The target was dynein axonemal light chain 1 from Pancrustacea, possibly a single domain of it.

Target sequence: MARSTSIKEALKRWQEEHDGRDPVEAADIQLQFRWPPIEKMDGTLGTLVNCQKLSLSSNMIEKIAGLNGMKNLRILALGRNYIKSLSGIEVVGETLEELWISYNLIDKLKGVESLR

Starting nanobody (VHH), numbered sequentially along the chain: EVQLVESGGGVVQPGGSLRLSCAASGSTIEDSLMAWYRQAPGKQRELVALIGSDGSTNSADSVKGRFTISRVNAKDTVYLQMNSLRPEDTALYYCYMMKFSGGIIRFYWGQGTLVTVSS

Computed backbone of the complex, before any changes:
């Protein structure tokens, strides 16, 4: 029995909610407050080559992942999740301007964070 | 409004030294992670060294023992001391800042300063 919503299912529901709009063409994709909650970011996100703003806030995500391919991402909202580390953010480091990370499990910006 | 301005690049002979500076304006650096990246012609941008808000540091293996990153928060400035320079260190060097404030991390890049190591 599925206990979580996959990124693929979340995007399918997003498409249904937006009159069949293709998520790959969207600049702004809101996937917050999914039911069941999203628990894993996966490589399906990388298909969103035009996305500039992505929200996955208020889910149950523990790790930042799957962002390779999001070459236009400027704003990533991950507020109210269970993220402990910024590892995984580096693949969008050249374009990312803001990461919304309040109400997660991150303590401070230490010098041992995973950087490329 | 927030800007990172690098300086100290130039032309130097192999075995020489340079000290790069990066001054932040429009922001303090006290609670930020600071880093230096470099990009040589035809290559991908790579991390050179980083320094956390707690003062801890890490460097790429290719520069360990030769380059030292440091910070002076009172001046909102980070430095890269580059010793025993080699031709392969020739690159455009970029300052980078991760600033955490109000639950948001903002990312800033400098314009770069050129370092050329040639005989």
């Amino acid at each position: 029995m599925a206990r979580s919503t996959s990124i693929k299912e979340a995007l399918k529901r997003w498409q249904e909610e937006h009159d069949g709009r293709d998520p790959v063409e969207a600049a702004d994709i809101q996937l917050q407050f999914r039911w069941p909650p999203i628990e894993k970011m996966d490589g399906t996100l990388g298909t969103l080559v035009n996305c500039q703003k992505l929200s996955l806030s208020s889910n149950m995500i523990e790790k930042i992942a799957g962002l390779n391919g999001m070459k236009n991402l400027r704003i990533l909202a991950l507020g109210r999740n269970y993220i402990k580390s910024l590892s995984g953010i580096e693949v969008v480091g050249e374009t990312l301007e803001e990461l919304w990370i309040s109400y997660n499990l991150i303590d401070k910006l230490k010098g041992v964070e995973s950087l490329r | 409004e927030v800007q990172l301005v690098e300086s100290g690049g130039g032309v130097v002979q192999p075995g020489g030294s340079l000290r790069l500076s990066c001054a932040a304006s429009g922001s303090t650096i006290e609670d930020s992670l600071m880093a230096w990246y470099r990009q040589a012609p035809g290559k991908q941008r790579e991390l050179v060294a980083l320094i956390g808000s707690d003062g801890s540091t890490n460097s790429a293996d290719s520069v360990k023992g030769r380059f030292t990153i440091s910070r002076v928060n009172a001046k909102d400035t980070v430095y890269l001391q580059m010793n025993s320079l080699r031709p392969e260190d020739t690159a455009l060097y970029y300052c980078y800042m991760m600033k955490f404030s109000g639950g948001i991390i903002r990312f800033y890049w400098g314009q770069g300063t050129l370092v050329t190591v040639s005989s």

All structures and binding outcomes here were computed from models of the interface, and none was measured.

## Candidate 1: D31E

Variant D31E was level with the starting design in predicted affinity. In CDR1, D31 only grazed target L109, and the longer glutamate did the same. The starting design remained the running best.

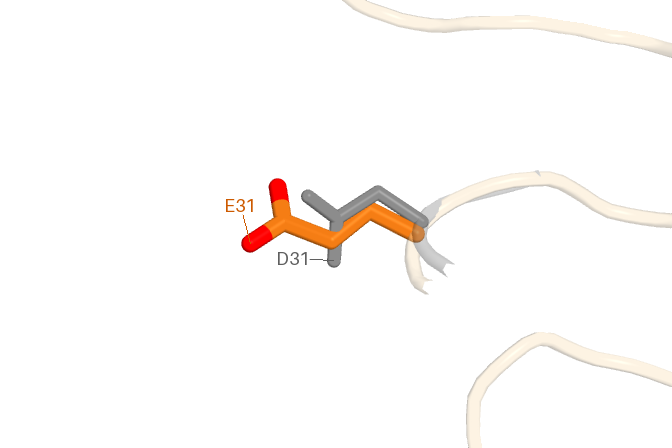
D31E, with no target residue near enough to draw; close-ups show the old side chain in gray, the new one in orange and target residues in blue. Only one of the repeated predictions is pictured each time, with dashes for its possible hydrogen bonds; some don't hold up in repeat predictions, and the text doesn't count them.

## Candidate 2: I105T

With I105T, predicted association with the target deteriorated sharply, and no reliable pose emerged. In CDR3, I105 had packed against target L86, L99 and I101 and formed a backbone hydrogen bond with L99. Threonine keeps the branched shape but is smaller and polar, probably a poor match for this hydrophobic patch.

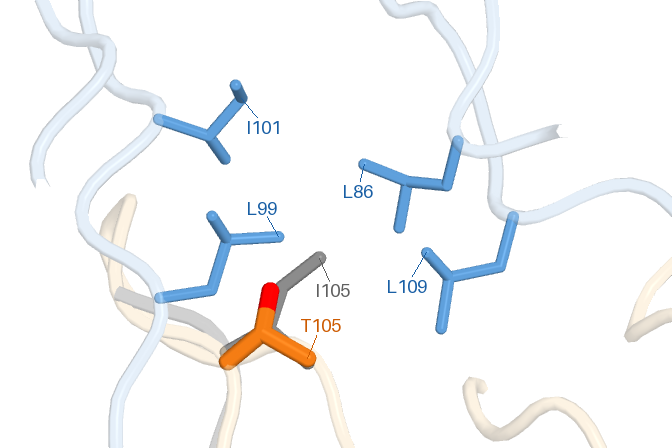
I105T with target L86, L99, I101 and L109.

## Candidate 3: R106S

The R106S mutant was expected to bind far less avidly than the running best. CDR3 residue R106 had formed a salt bridge with E98 on the target's strand. Serine has neither the charge nor the reach for that pairing, which may explain why the complex could no longer be modelled with confidence.

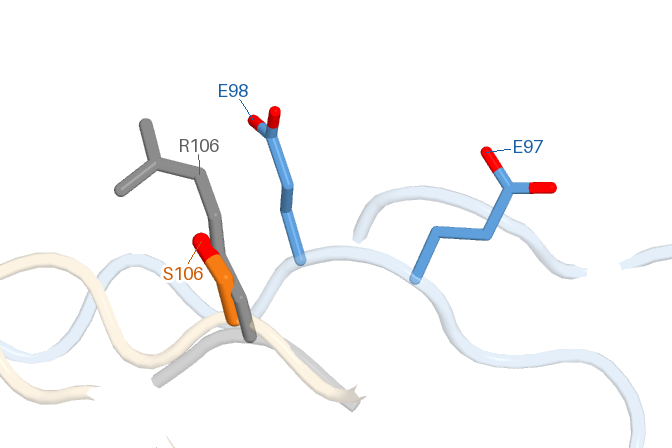
R106S with target E97 and E98.

## Candidate 4: F100Y

Variant F100Y left predicted affinity about the same and was not retained. Both aromatic rings at this CDR3 position rested on target I101 and L109, and the added hydroxyl found no evident partner.

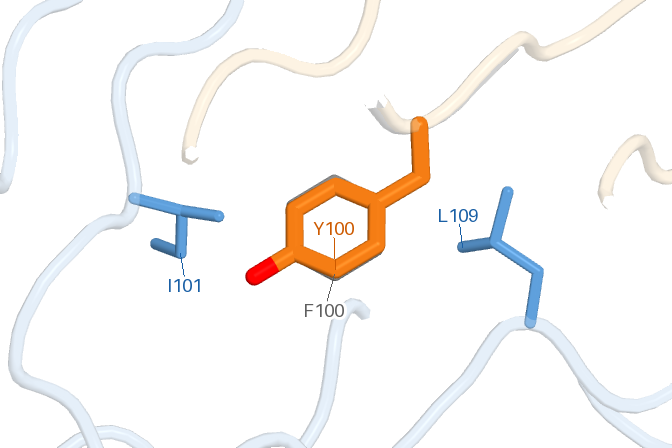
F100Y with target I101 and L109.

## Candidate 5: I105L/R106Y

With I105L/R106Y, modelled association weakened. Leucine kept the isoleucine's contacts with target L86, L99 and I101, including the backbone bond. Tyrosine lay against target E98 but could not replace the salt bridge. The pose shifted, and binder L50 lost its packing on target L115. The missing charge is a plausible cause, although the two mutations were not separated.

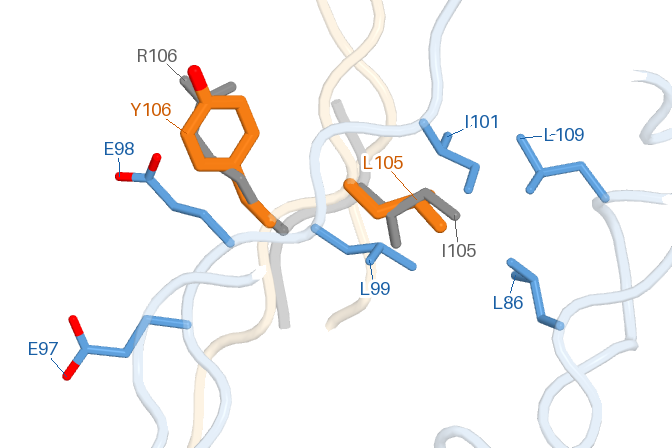
I105L/R106Y with target L86, E97, E98, L99, I101 and L109.

## Candidate 6: I105G

The I105G mutant was predicted to bind much less avidly than the running best, and its placement on the target was uncertain. Glycine removes the whole side chain that had covered target L86, L99 and I101. It also adds flexibility, which could loosen the backbone pairing with L99.

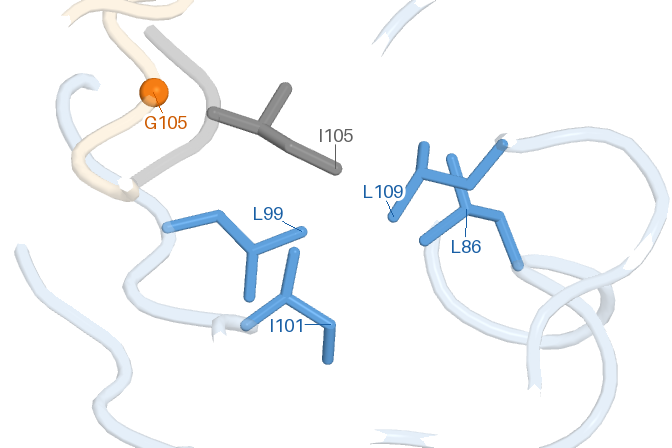
I105G with target L86, L99, I101 and L109.

## Candidate 7: L50G/G52W

Variant L50G/G52W lost predicted affinity. In CDR2, position 50 gave up its packing on target G111 and L115, while tryptophan reached helical V112 and E113 from a position that had only skimmed target L109 to G111. In CDR3, R106 gained packing on target E98, but I104 and F107 lost theirs, and F100 left target I101. The rearranged CDR2 may have disturbed the fit of CDR3, though neither mutation could be blamed individually.

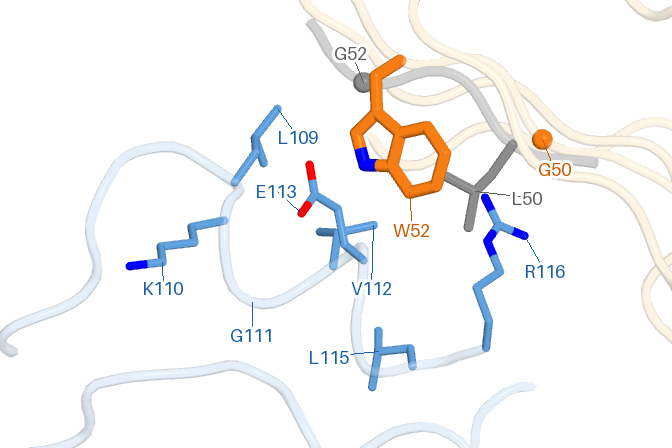
L50G/G52W with target L109, K110, G111, V112, E113, L115 and R116.

## Candidate 8: F107S

With F107S, computed association fell steeply, leaving no trustworthy pose. The CDR3 phenylalanine had spread across target L96, E97, E98 and L99, with a backbone hydrogen bond to E97. A small polar side chain cannot cover that surface, so the ring probably helped anchor the loop.

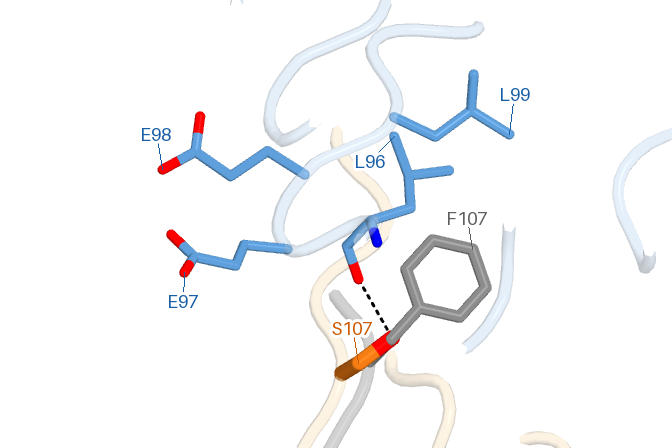
F107S with target L96, E97, E98 and L99.

## Candidate 9: N58D/M98R

The N58D/M98R mutant was expected to bind more avidly than the starting design and became the running best. In CDR3, M98 had packed on target L109 and L115. Arginine kept the L115 contact and hydrogen-bonded to the backbone of target S114, a role suited to its long aliphatic stem and polar tip. In CDR2, N58 had just brushed target G111, whereas D58 packed on V112.

Binder R45 and L50 also gained packing on target E94 and V112, respectively, and binder S53 formed a backbone bond with target K110. Binder F100 lost contact with target I101. The gain could be credited only to the two mutations together.

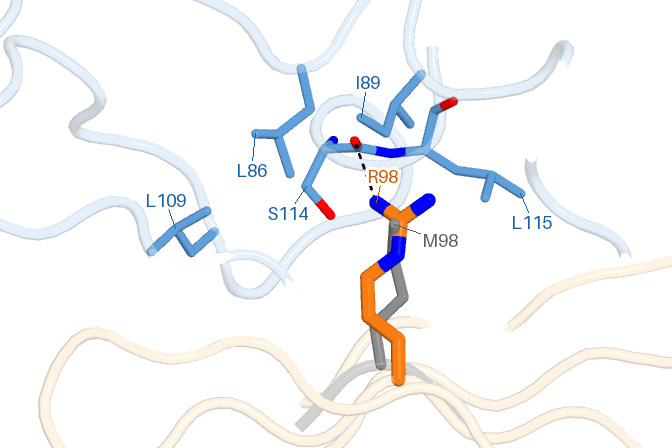
M98R with target L86, I89, L109, S114 and L115.

## Candidate 10: S53D

Variant S53D gained predicted affinity and was carried forward. This CDR2 residue kept its backbone pairing with target K110, but exchanged serine's additional hydrogen bond to that backbone for packing against the lysine. Binder F100 also came to rest on K110, while binder S56 drew back from target V112. No salt bridge appeared, so a closer fit around K110 was a likelier explanation than charge.

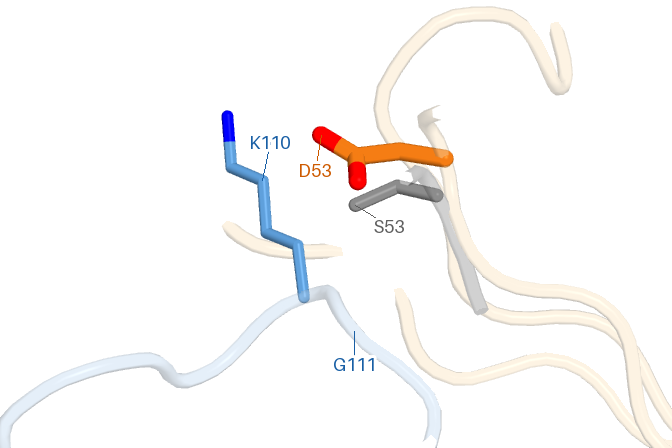
S53D with target K110 and G111.

## Candidate 11: S56T

With S56T, modelled association held steady. Threonine's extra methyl group turned a glancing contact between this CDR2 position and target V112 into packing. That brought no discernible benefit, and serine was kept.

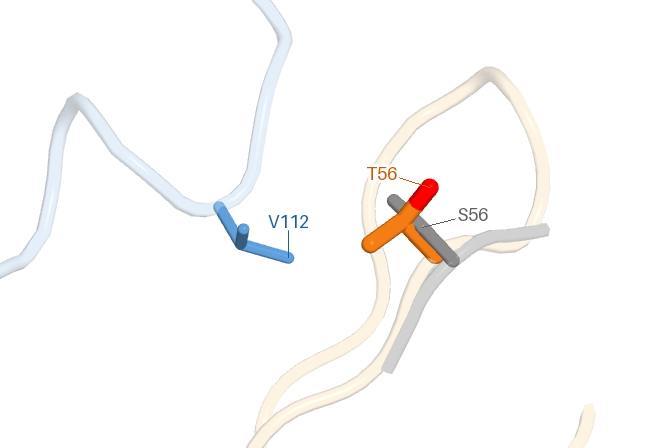
S56T with target V112.

## Candidate 12: E30A

The E30A mutant was expected to bind about as well as the running best and was not adopted. Neither side chain at this CDR1 position touched the target consistently, so removing the charge probably mattered little to the interface.

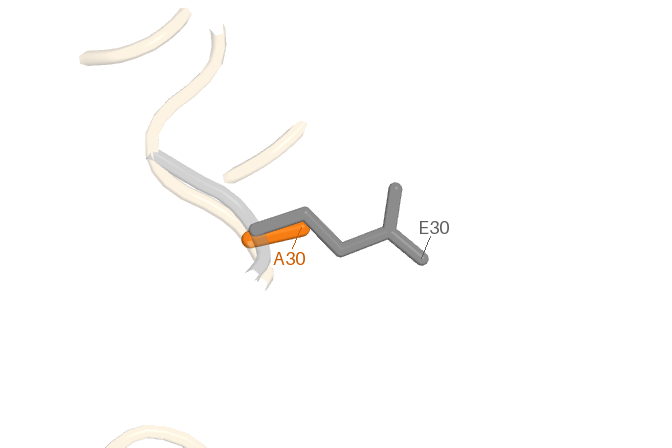
E30A, with no target residue near enough to draw.

## Candidate 13: T57L

Variant T57L lowered predicted affinity. Threonine and leucine at this CDR2 position both made only marginal contact with target V112. However, binder D53 lost its backbone bond with target K110, and binder F107 lost packing on target E98. The local contacts did not explain the decline, which may have arisen indirectly through the shape of CDR2.

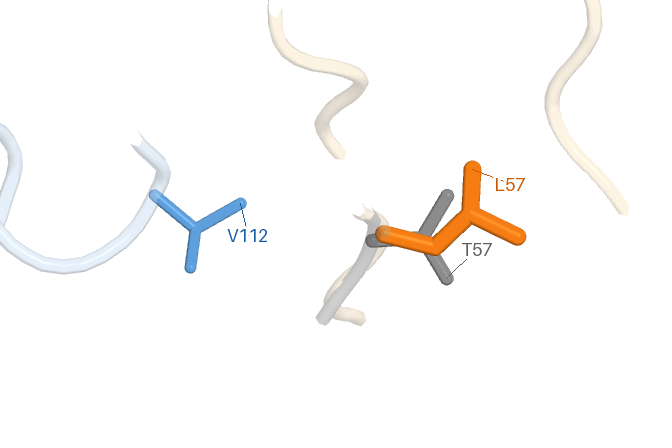
T57L with target V112.

## Candidate 14: R98V

With R98V, predicted association deteriorated markedly. Valine still packed on target L115 but could not supply arginine's hydrogen bond to the S114 backbone. The pose moved, and binder L33, R45 and L50 lost packing on target L115, E94 and V112, respectively. This single mutation suggested that position 98 needed reach, and probably benefited from a polar tip, to hold the binder against the helix.

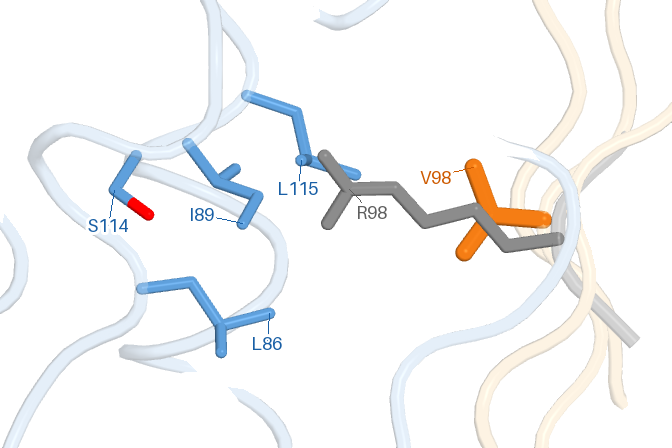
R98V with target L86, I89, S114 and L115.

## Candidate 15: I105F

The I105F mutant was predicted to bind less avidly than the running best. Phenylalanine preserved the packing on target L99 and I101 and the backbone bond to L99, and also reached target L86. Binder F100 regained target I101, but binder D53 lost its backbone bond with target K110, and binder R106 lost packing on target E98. The larger ring may have improved local coverage at the cost of the surrounding fit.

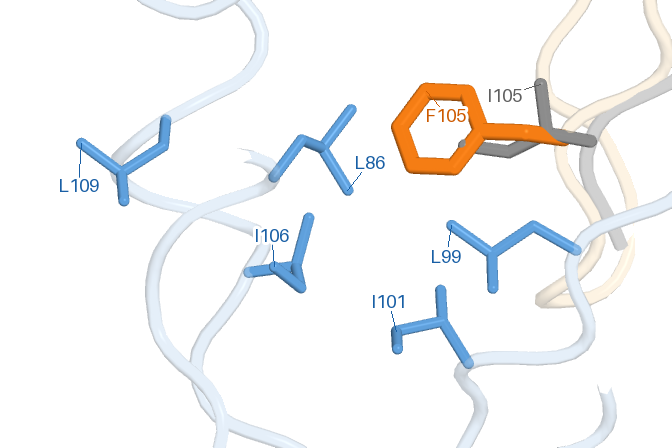
I105F with target L86, L99, I101, I106 and L109.

## Candidate 16: I105V/F107R

Variant I105V/F107R suffered a large loss of predicted affinity and yielded no dependable pose. Valine shortened the side chain that had packed on target L99 and I101, while arginine replaced the ring lying across target L96 to L99 with a flexible, charged group. Both changes plausibly weakened the hydrophobic anchoring of CDR3, but their shares were unresolved.

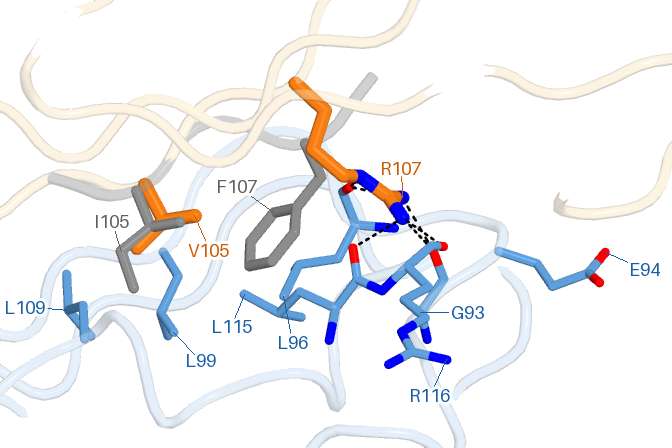
I105V/F107R with target G93, E94, L96, L99, L109, L115 and R116.

## Candidate 17: L50A

With L50A, computed association improved, and this design became the running best. Leucine in CDR2 had packed on target V112 and L115, which alanine scarcely reached. Binder R98 gained a further hydrogen bond to target S114, and binder D58 packed on V112. Against this, binder R98 and R106 lost packing on target L115 and E98, respectively, and binder D54 came near the like-charged target E113.

The smaller side chain may have let neighboring residues settle better against the helix. The result also cautioned against attributing the earlier L50G/G52W decline simply to the removal of leucine.

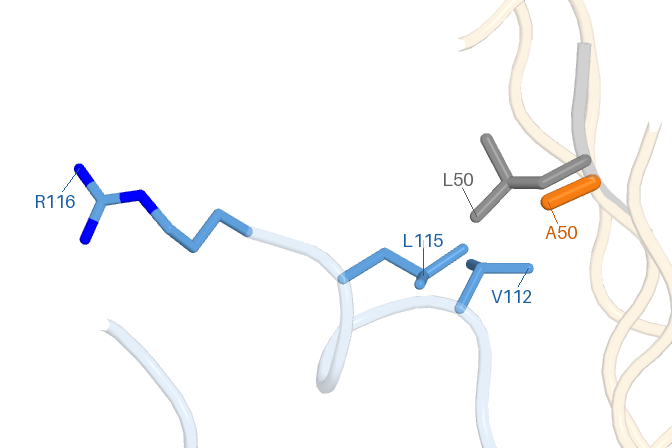
L50A with target V112, L115 and R116.

## Candidate 18: D53N

The D53N mutant was expected to bind much as the running best did, and aspartate was kept. Asparagine preserved both the backbone bond and the packing with target K110. Binder L33 gained contact with target V112, and binder D54 no longer sat close to target E113. The tolerance of a neutral side chain suggested that shape mattered more than charge at position 53.

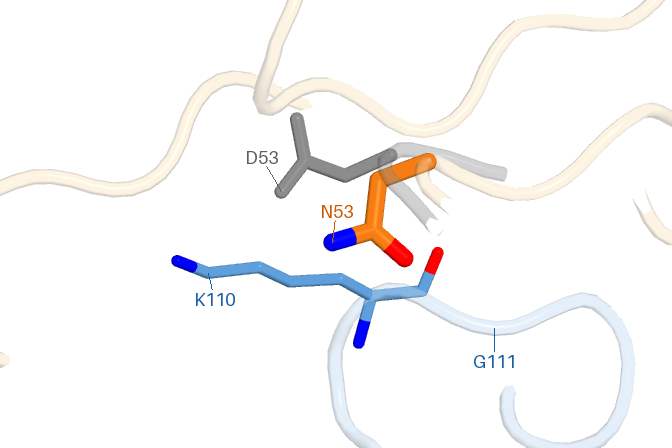
D53N with target K110 and G111.

## Candidate 19: L33F/G103L

Variant L33F/G103L showed a large drop in predicted affinity. In CDR1, phenylalanine extended the packing of position 33 from target L115 to G111 and V112. In CDR3, leucine packed on target W100 and S102, but the backbone bonds that glycine had made with target I101 and S102 disappeared. Binder R106 and W109 gained packing on target E98 and G93, respectively, and the like-charge approach of binder D54 to target E113 was relieved.

Glycine may have permitted a backbone conformation that leucine could not readily adopt. Crowding by F33 remained possible, since neither mutation was tested alone.

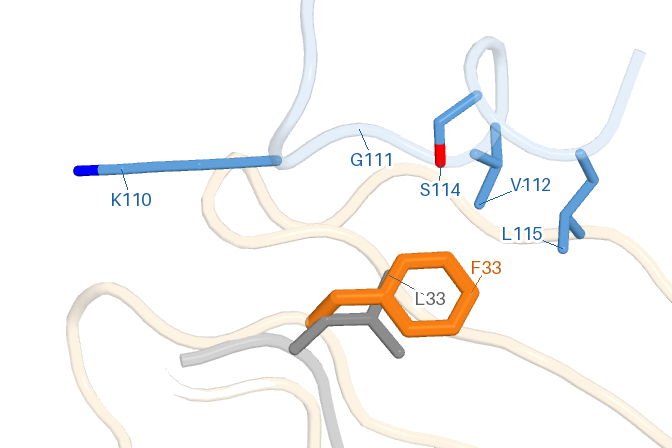
L33F with target K110, G111, V112, S114 and L115.

## Final design and target preferences

The best design overall was candidate 17, carrying L50A/S53D/N58D/M98R. It was predicted to bind far better than the starting design, with a confidently modelled interface.

Final sequence: EVQLVESGGGVVQPGGSLRLSCAASGSTIEDSLMAWYRQAPGKQRELVAAIGDDGSTDSADSVKGRFTISRVNAKDTVYLQMNSLRPEDTALYYCYMRKFSGGIIRFYWGQGTLVTVSS

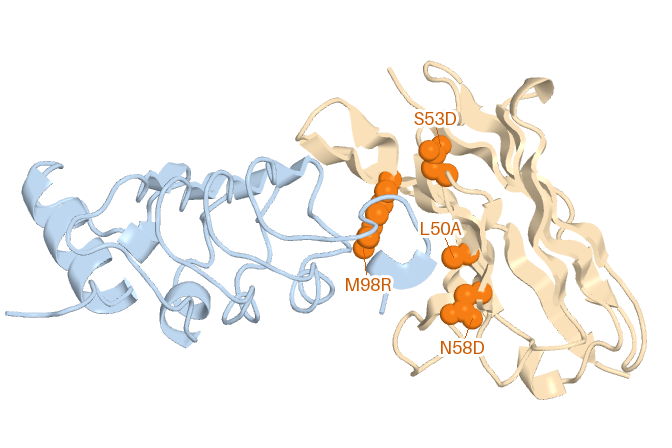
The whole final complex, with the target in pale blue, the binder in pale orange and side chains that differ from the start as orange spheres.

The predictions favored a CDR3 running along the target's strand and adjoining loops, from L96 to S102, with backbone hydrogen bonds from binder G103, I105 and F107. Position 105 did best with isoleucine, as smaller, polar and bulkier replacements all fared worse. Position 106 favored a long, positively charged side chain opposite target E98, and position 107 a broad hydrophobic ring. Glycine appeared the safer choice at 103, although that evidence came from a double mutant.

Around the target's helix and the loop before it, the predictions favored arginine at binder position 98 to reach target S114, a small alanine at 50, and aspartate or asparagine at 53 against target K110. Binder D58 packed on target V112, but its contribution was never isolated. Binder L33 and L47 covered target L115, while framework residues R45 and W109 added a salt bridge to target E94 and a hydrogen bond to the target G93 backbone. The mutations tried at binder positions 30, 31, 56 and 100 made little difference.

The models argued against shrinking the CDR3 anchors, removing the charge at 106, or placing valine at 98 or leucine at 57. They also disfavored added bulk that gained local packing while disrupting backbone hydrogen bonds.